# Reworking a Minibinder for Chorismate Mutase

The target is chorismate mutase from Alphaproteobacteria, and the binder is an 89-residue minibinder.

Target sequence: MTADTQSLLAPYRDQLNEIDETLVTLVAERLTICAQVAHTKRRHGIAMMQPDRVEEVKSRCAKLGADQGLDPEFVRALYGLIIGEACALEDRIIER

Starting binder sequence: NDAAELRRRVRILRRAFRRERRRHHHHGGRGSREFARFLRRAAREARRLIERVLAVESLTNYQKFRLINQASDVRRKSKEKLEEIENGD

Folding the sequences together gives this model.
């Protein structure tokens, strides 16, 4: 690693590190809300898997991303991972 | 069992969709009555598979999500392509 490369990129890497902290925190907060939703579904006998809601979330987020120049397919894949993790969390809640 | 059969059918649907999309792209990407008919069938099959996956109690929520997500992707892309063909893209 050259000294010129390190000093030229360090400010951007610092900014990306700060953004990544916020991004991971928001994903964790989203999962906390998903857990609260799962407990509510369990209490009221509501189905855990709701495909129409899943598609609604993915479509809305893809549109939000597209308005900011993101590839809608990338956003859909990202939310596939996020929602998949929420489903796994729901499975753990049901098993307990 | 039902879970294994549904996994197989989702896999077959996905492969058929990718094959037909590739075949269509190799022919210049133009819509045709045969391709539109395939897309309508694929979307209907995807919807039926989603409904069947939801009914299988032996699947975990994560397992249902994985299969539904795969089938929903085919359904969505089929509908988008049908819209392109019908609008004369």
């Amino acid at each position: 690693m050259t000294a010129d490369t390190q000093s030229l990129l360090a400010p951007y890497r610092d900014q990306l590190n700060e953004i990544d902290e916020t991004l991971v925190t928001l994903v964790a907060e989203r999962l906390t809300i998903c857990a609260q939703v799962a407990h509510t579904k369990r209490r009221h006998g509501i189905a855990m898997m709701q495909p129409d809601r899943v598609e609604e979330v993915k479509s809305r987020c893809a549109k939000l991303g597209a308005d900011q120049g993101l590839d809608p397919e990338f956003v859909r894949a990202l939310y596939g991972l996020i929602i998949g993790e929420a489903c796994a969390l729901e499975d753990r809640i049901i098993e307990r | 069992n039902d879970a294994a059969e549904l996994r197989r059918r989702v896999r077959i649907l996905r492969r058929a969709f990718r094959r037909e999309r590739r075949r269509h792209h190799h022919h210049g990407g133009r819509g045709s009555r045969e391709f539109a008919r395939f897309l309508r069938r694929a979307a209907r099959e995807a919807r039926r598979l989603i409904e069947r996956v939801l009914a299988v109690e032996s699947l975990t929520n994560y397992q249902k999500f994985r299969l539904i997500n795969q089938a929903s992707d085919v359904r969505r892309k089929s509908k988008e392509k049908l819209e392109e063909i019908e609008n004369g893209d």

Nothing here was measured: the structures are models, and the effect of each mutation was inferred from how a structure prediction model judged the interface.

## 1. Lysine 77 to isoleucine

The first design changed lysine 77 to isoleucine. Lys77 sits on the binder's third helix, where it made only marginal contact with the target's Glu73.

According to the prediction, lysine 77 to isoleucine made the binder no better or worse at holding the target. Ile77 found no lasting contact of its own, which probably explains the flat result. The starting design stayed the working design.

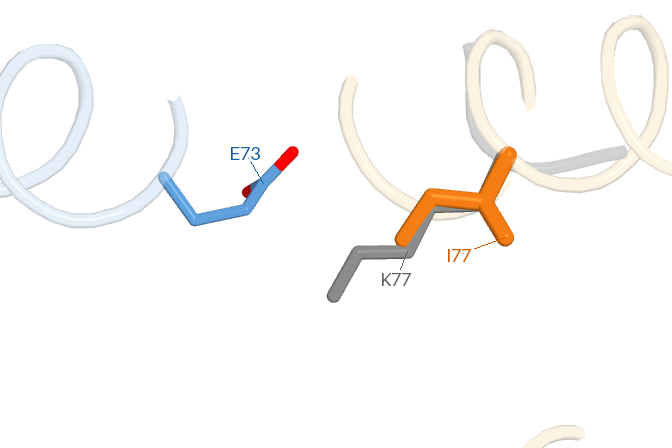
Lysine 77 to isoleucine, with the old side chain in gray, the new one in orange and the target's Glu73 in blue. Throughout, dashed lines are the polar contacts of just the one model drawn; some don't hold up in repeat predictions, and the text doesn't count them.

## 2. Serine 72 to leucine

Next came serine 72 to leucine, also on the third helix. Ser72 had no steady contact with the target.

Under serine 72 to leucine, the interface was predicted to become stronger. Leu72 packed against the target's Val54 and Glu55, likely because a larger, greasy side chain could cover surface that serine left bare. This mutation was carried forward.

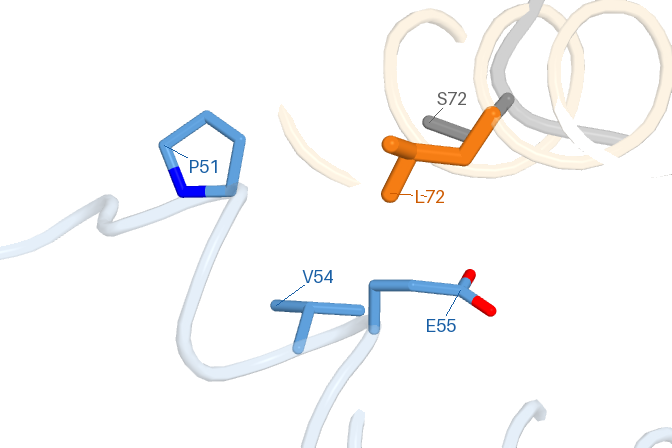
Serine 72 to leucine, beside the target's Pro51, Val54 and Glu55.

## 3. Isoleucine 50 to valine and phenylalanine 65 to methionine

This design paired isoleucine 50 to valine, on the second helix, with phenylalanine 65 to methionine, on the third. Ile50 packed on the target's Pro51. Phe65 touched far more: Met49, Val54, Gly80, Ile83, Gly84 and Cys87.

As far as binding the target goes, the pair was predicted to be strongly detrimental. Val50 still packed on Pro51, but Met65 lost Gly80, Ile83 and Gly84. Losing the broad aromatic ring is a plausible cause, though the pair was never split. Neither mutation was kept.

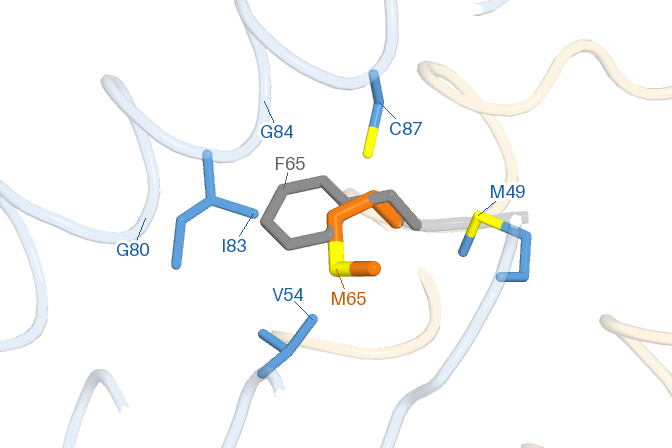
Phenylalanine 65 to methionine, with the target's Met49, Val54, Gly80, Ile83, Gly84 and Cys87.

## 4. Isoleucine 50 to glutamate and threonine 60 to asparagine

Here isoleucine 50 to glutamate was combined with threonine 60 to asparagine. Ile50 packed on the target's Pro51, while Thr60, in the loop before the third helix, only grazed the target's Asp91.

According to the prediction, the pair made the binder much worse at holding the target. The model could not settle on how this design would dock, so there are no new contacts to compare. A charged side chain is a poor match for greasy Pro51, which may be the reason, but the asparagine cannot be cleared. The working design was unchanged.

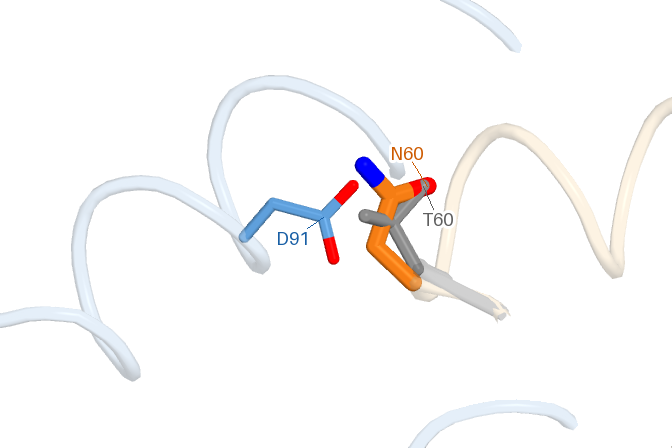
Threonine 60 to asparagine, near the target's Asp91.

## 5. Leucine 72 to isoleucine

Leucine 72, packed on the target's Val54 and Glu55, was changed to isoleucine.

Under leucine 72 to isoleucine, the interface was predicted to become neither stronger nor weaker. Ile72 kept both contacts, and the binder's Arg75 added a salt bridge with Glu55. The two side chains are equally greasy and alike in size, which probably made them interchangeable here. Leu72 stayed.

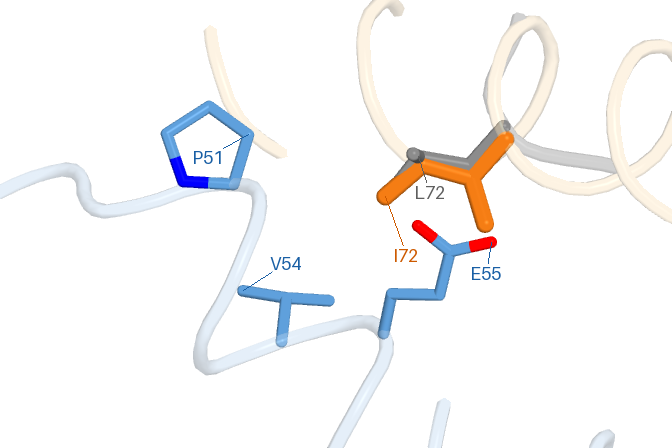
Leucine 72 to isoleucine, beside the target's Pro51, Val54 and Glu55.

## 6. Asparagine 61 to glycine

Asn61 opens the binder's third helix. Its side chain packed on the target's Met49 and Cys87 and hydrogen-bonded to Glu90, while its backbone hydrogen-bonded to Asp91. This design replaced it with glycine.

As far as binding the target goes, asparagine 61 to glycine was predicted to be detrimental. Only the backbone bond to Asp91 survived, and the binder's Phe65 lost its contact with Met49. Glycine has no side chain to replace what asparagine did, the likely reason for the drop. The mutation was dropped.

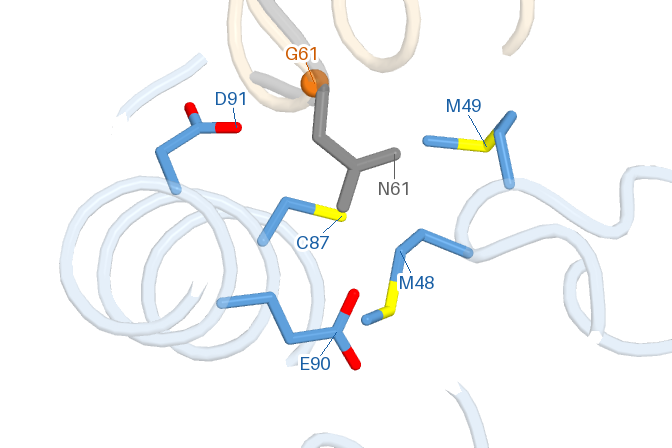
Asparagine 61 to glycine, with the target's Met48, Met49, Cys87, Glu90 and Asp91.

## 7. Aspartate 2 to glutamate

Aspartate 2, near the start of the first helix, was changed to glutamate. Asp2 had no steady contact with the target.

According to the prediction, aspartate 2 to glutamate made the binder no better or worse at holding the target. Glu2 made no steady contact either, and it carries the same charge, so little was likely to change. Asp2 stayed.

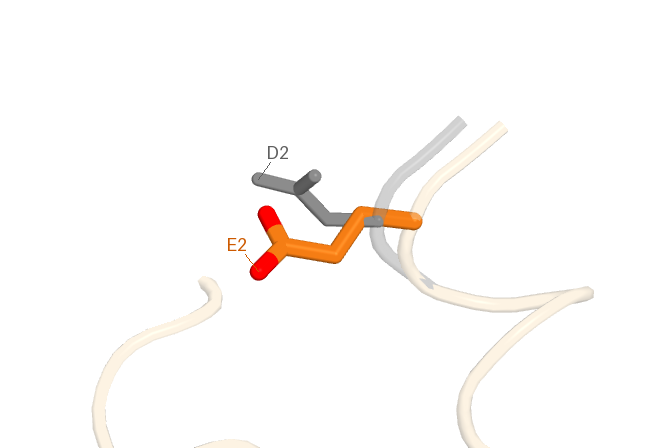
Aspartate 2 to glutamate, with no target residue close enough to be drawn.

## 8. Asparagine 61 to alanine

Position 61 was changed again, this time from asparagine to alanine. The same contacts were at stake: Met49, Cys87 and Glu90 through the side chain, Asp91 through the backbone.

Under asparagine 61 to alanine, the interface was predicted to become weaker. The backbone bond to Asp91 remained, and the binder's Thr60 gained a hydrogen bond to the same residue. As with glycine, the side-chain contacts were gone; alanine is probably too small and too nonpolar to restore them. Asn61 was retained.

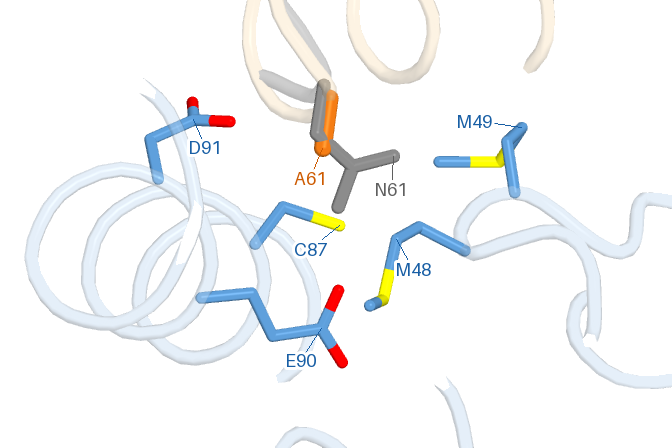
Asparagine 61 to alanine, with the target's Met48, Met49, Cys87, Glu90 and Asp91.

## 9. Asparagine 69 to threonine

Asn69, on the third helix, hydrogen-bonded to the target's Lys58. This design changed it to threonine.

As far as binding the target goes, asparagine 69 to threonine was predicted to be detrimental. Thr69 made only a glancing contact with Lys58. The binder's Arg76 picked up a salt bridge with the target's Glu55, which evidently did not compensate. The lost hydrogen bond is the likeliest cause. Asn69 stayed.

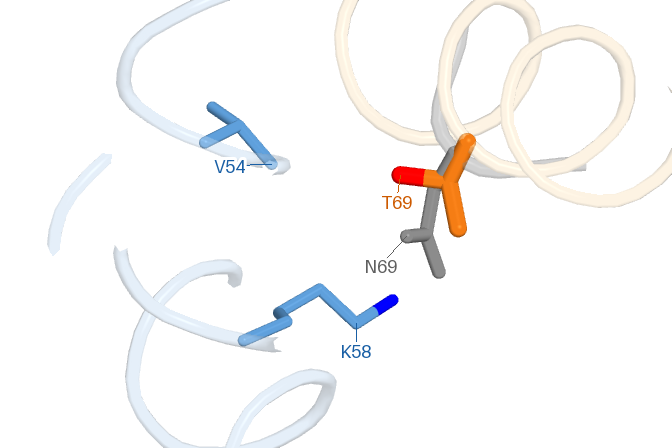
Asparagine 69 to threonine, near the target's Val54 and Lys58.

## 10. Isoleucine 68 to leucine

Ile68, on the third helix, packed on the target's Met49 and Pro51. It was changed to leucine.

According to the prediction, isoleucine 68 to leucine made the binder much worse at holding the target. The model gave no trustworthy placement for the new design, so its contacts cannot explain the fall. Leucine is just as greasy and the same size, leaving the difference in shape as a tentative suspect. Ile68 was kept.

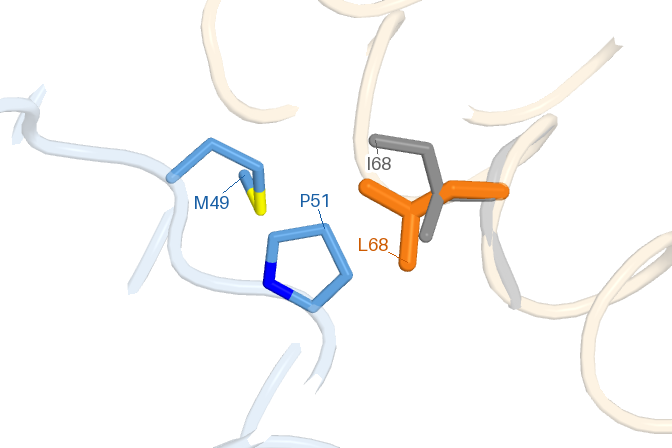
Isoleucine 68 to leucine, beside the target's Met49 and Pro51.

## 11. Asparagine 61 to isoleucine and phenylalanine 65 to threonine

This design joined asparagine 61 to isoleucine with phenylalanine 65 to threonine. Asn61 brought its packing on Met49 and Cys87 and its hydrogen bonds to Glu90 and Asp91; Phe65 covered the target's Met49, Val54, Gly80, Ile83, Gly84 and Cys87.

Under this pair, the interface was predicted to become much weaker. Again no reliable docking emerged. Isoleucine's side chain cannot hydrogen-bond and threonine is far smaller than phenylalanine, so either change could have hurt. Both were discarded.

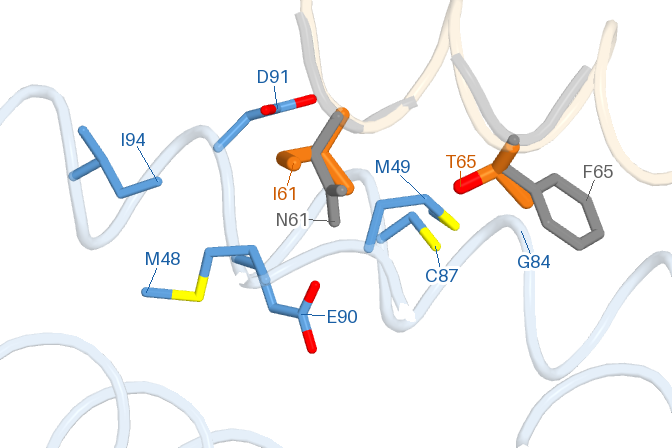
Asparagine 61 to isoleucine and phenylalanine 65 to threonine, laid onto the earlier design's pose, with the target's Met48, Met49, Gly84, Cys87, Glu90, Asp91 and Ile94.

## 12. Arginine 14 to alanine

Arginine 14, on the first helix, was changed to alanine. Arg14 had no steady contact with the target.

As far as binding the target goes, arginine 14 to alanine was predicted to be neutral. Ala14 touched nothing on the target either, so the position probably lies outside the interface. Arg14 stayed.

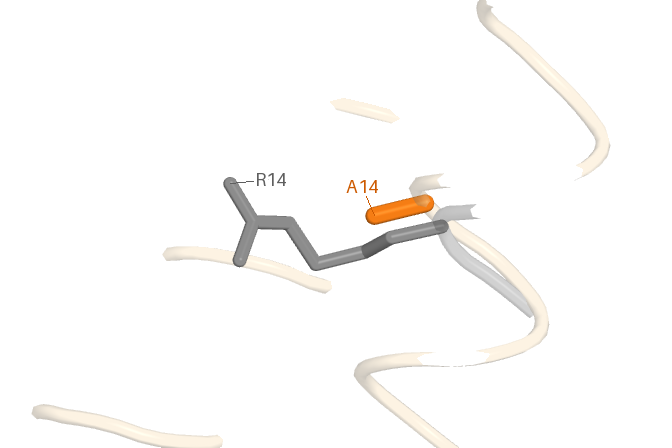
Arginine 14 to alanine, with no target residue close enough to be drawn.

## 13. Arginine 76 to tyrosine

The binder's Arg76, on the third helix, formed a salt bridge with the target's Glu73 but also lay against the target's own Arg76, a like charge. This design changed it to tyrosine.

According to the prediction, arginine 76 to tyrosine made the binder better at holding the target. Tyr76 still packed on the target's Arg76. The binder's Asp73 now formed salt bridges with the target's Lys58 and Arg76 and was no longer crowded by Glu73. Removing one of two neighboring positive charges probably helped. The tyrosine was carried forward.

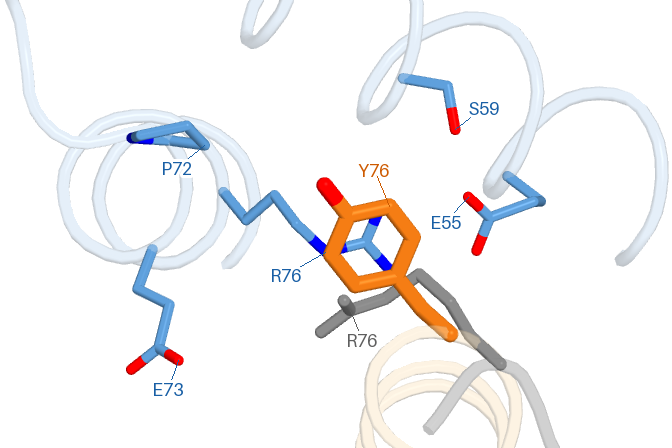
Arginine 76 to tyrosine, with the target's Glu55, Ser59, Pro72, Glu73 and Arg76.

## 14. Phenylalanine 65 to tyrosine and asparagine 69 to aspartate

Phenylalanine 65 to tyrosine was paired with asparagine 69 to aspartate. Phe65 had its broad set of contacts, from Met49 to Cys87, and Asn69 its hydrogen bond to the target's Lys58.

Under this pair, the interface was predicted to become weaker. Tyr65 kept every contact and added a hydrogen bond to the backbone of Gly80. Asp69 formed a salt bridge with Lys58, but the binder's Asp73 lost its own and again sat near the target's Glu73. The binder's Lys77 also gained a salt bridge with Glu73. These contacts do not clearly explain the loss. Neither mutation was kept.

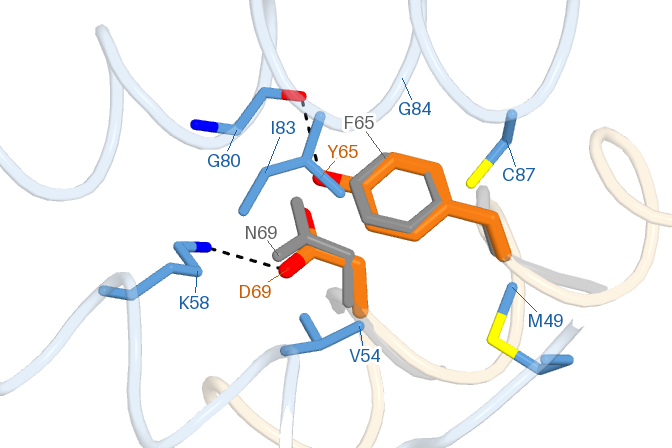
Phenylalanine 65 to tyrosine and asparagine 69 to aspartate, with the target's Met49, Val54, Lys58, Gly80, Ile83, Gly84 and Cys87.

## 15. Leucine 54 to proline and tyrosine 76 to arginine

This design combined leucine 54 to proline, on the second helix, with tyrosine 76 back to arginine. Leu54 packed on the target's Met49 and Pro51, and Tyr76 on the target's Arg76.

As far as binding the target goes, the pair was predicted to be detrimental. Pro54 kept its contacts. Arg76 regained the salt bridge with Glu73, along with the like charge beside it, and the binder's Asp73 lost its salt bridge with Lys58. That returning clash may be to blame, but proline, which often disturbs helices, may share it. The working design stood.

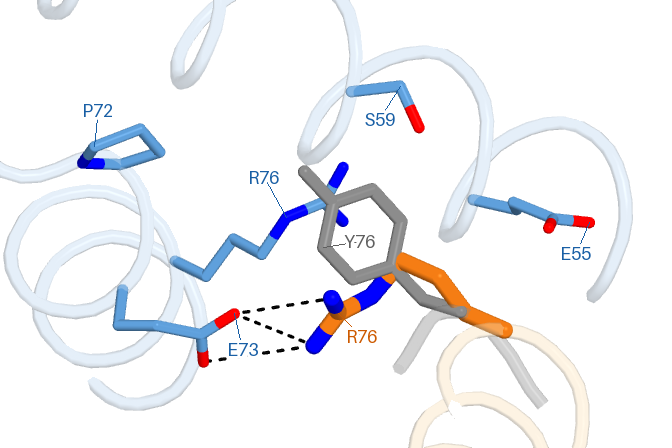
Tyrosine 76 to arginine, with the target's Glu55, Ser59, Pro72, Glu73 and Arg76.

## 16. Leucine 72 to serine

Leucine 72, still packed on the target's Val54 and Glu55, was returned to serine.

According to the prediction, leucine 72 to serine made the binder worse at holding the target. Ser72 hydrogen-bonded to Glu55 but no longer packed on Val54. Nearby, the binder's Asn61 swapped its bonds to Glu90 and the Met49 backbone for one to Asp91. The lost greasy contact is the likely cause. Leu72 stayed.

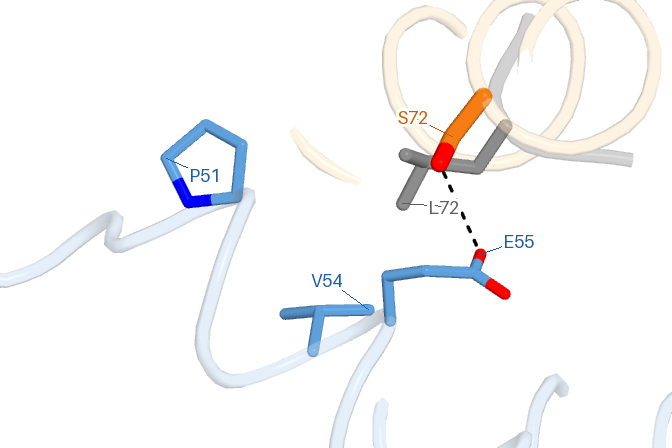
Leucine 72 to serine, beside the target's Pro51, Val54 and Glu55.

## 17. Threonine 60 to valine

Threonine 60, the loop residue that grazed the target's Asp91, was changed to valine.

Under threonine 60 to valine, the interface was predicted to become neither stronger nor weaker. Val60 packed on Asp91, and the binder's Tyr76 reached Glu55, but Asn61 lost its hydrogen bond to the backbone of Met49. These small gains and losses may have cancelled out. Thr60 was kept.

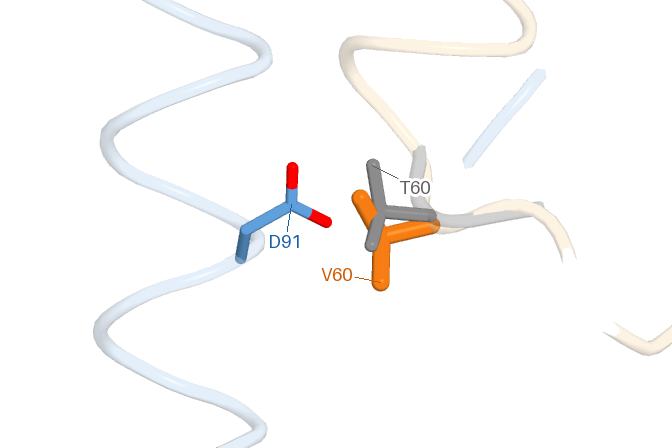
Threonine 60 to valine, near the target's Asp91.

## 18. Leucine 54 to asparagine and lysine 77 to leucine

This design paired leucine 54 to asparagine with lysine 77 to leucine. Leu54 packed on the target's Met49 and Pro51; Lys77 only brushed Glu73.

As far as binding the target goes, the pair was predicted to be beneficial. Asn54 kept its packing and added a hydrogen bond to the backbone of Met49, while Leu77 packed on Glu73. Either gain could account for the improvement, and the two were not tested apart. Both were carried forward.

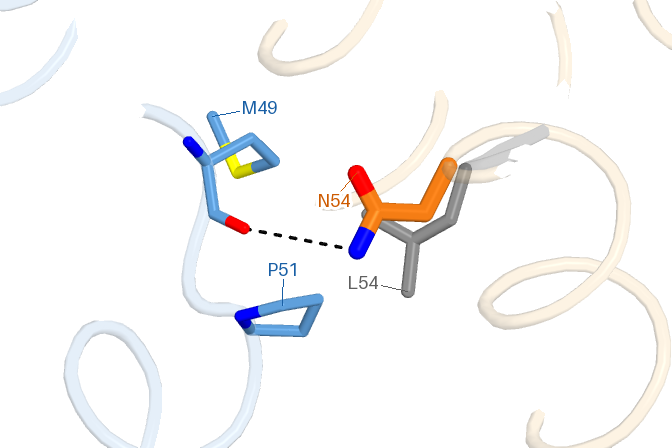
Leucine 54 to asparagine, beside the target's Met49 and Pro51.

## The final design

This last design was the best overall, predicted to be far better than the start. It carries four mutations: leucine 54 to asparagine, serine 72 to leucine, arginine 76 to tyrosine and lysine 77 to leucine.

Final binder sequence: NDAAELRRRVRILRRAFRRERRRHHHHGGRGSREFARFLRRAAREARRLIERVNAVESLTNYQKFRLINQALDVRYLSKEKLEEIENGD

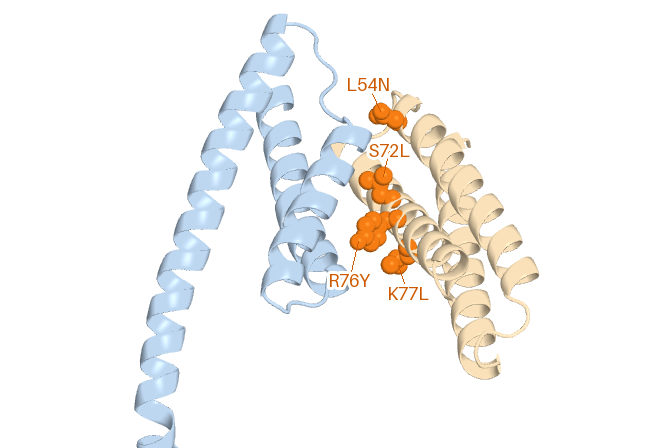
The whole final complex, with the target in pale blue, the binder in pale orange and the side chains that differ from the start as orange spheres.

## What this target wants from a binder

The predictions favor a third helix that does most of the work. At position 61 they favor asparagine, whose side chain both packs and hydrogen-bonds; glycine and alanine each fell short alone. At 68 they favor isoleucine, since even leucine cost a great deal. At 69, asparagine suits the target's Lys58 better than threonine does.

Position 65 seems to need a large aromatic side chain. Methionine, threonine and tyrosine all came with losses, but always alongside a second mutation, so phenylalanine's exact advantage is unsettled.

Position 72 calls for a greasy side chain against Val54: leucine and isoleucine did equally well, and serine was worse. At 76, tyrosine beat arginine beside the target's own Arg76. It also left the binder's Asp73 free to pair with Lys58 and Arg76.

On the second helix, a greasy residue at 50 looks sensible against Pro51, and asparagine at 54 looks promising, though neither was isolated. The same doubt covers leucine at 77, where isoleucine alone changed nothing.

The things to avoid are small side chains at 61 and 72, positive charge beside the target's Arg76 and, more tentatively, negative charge against Pro51. Positions 2 and 14, which touch nothing, offer little to gain.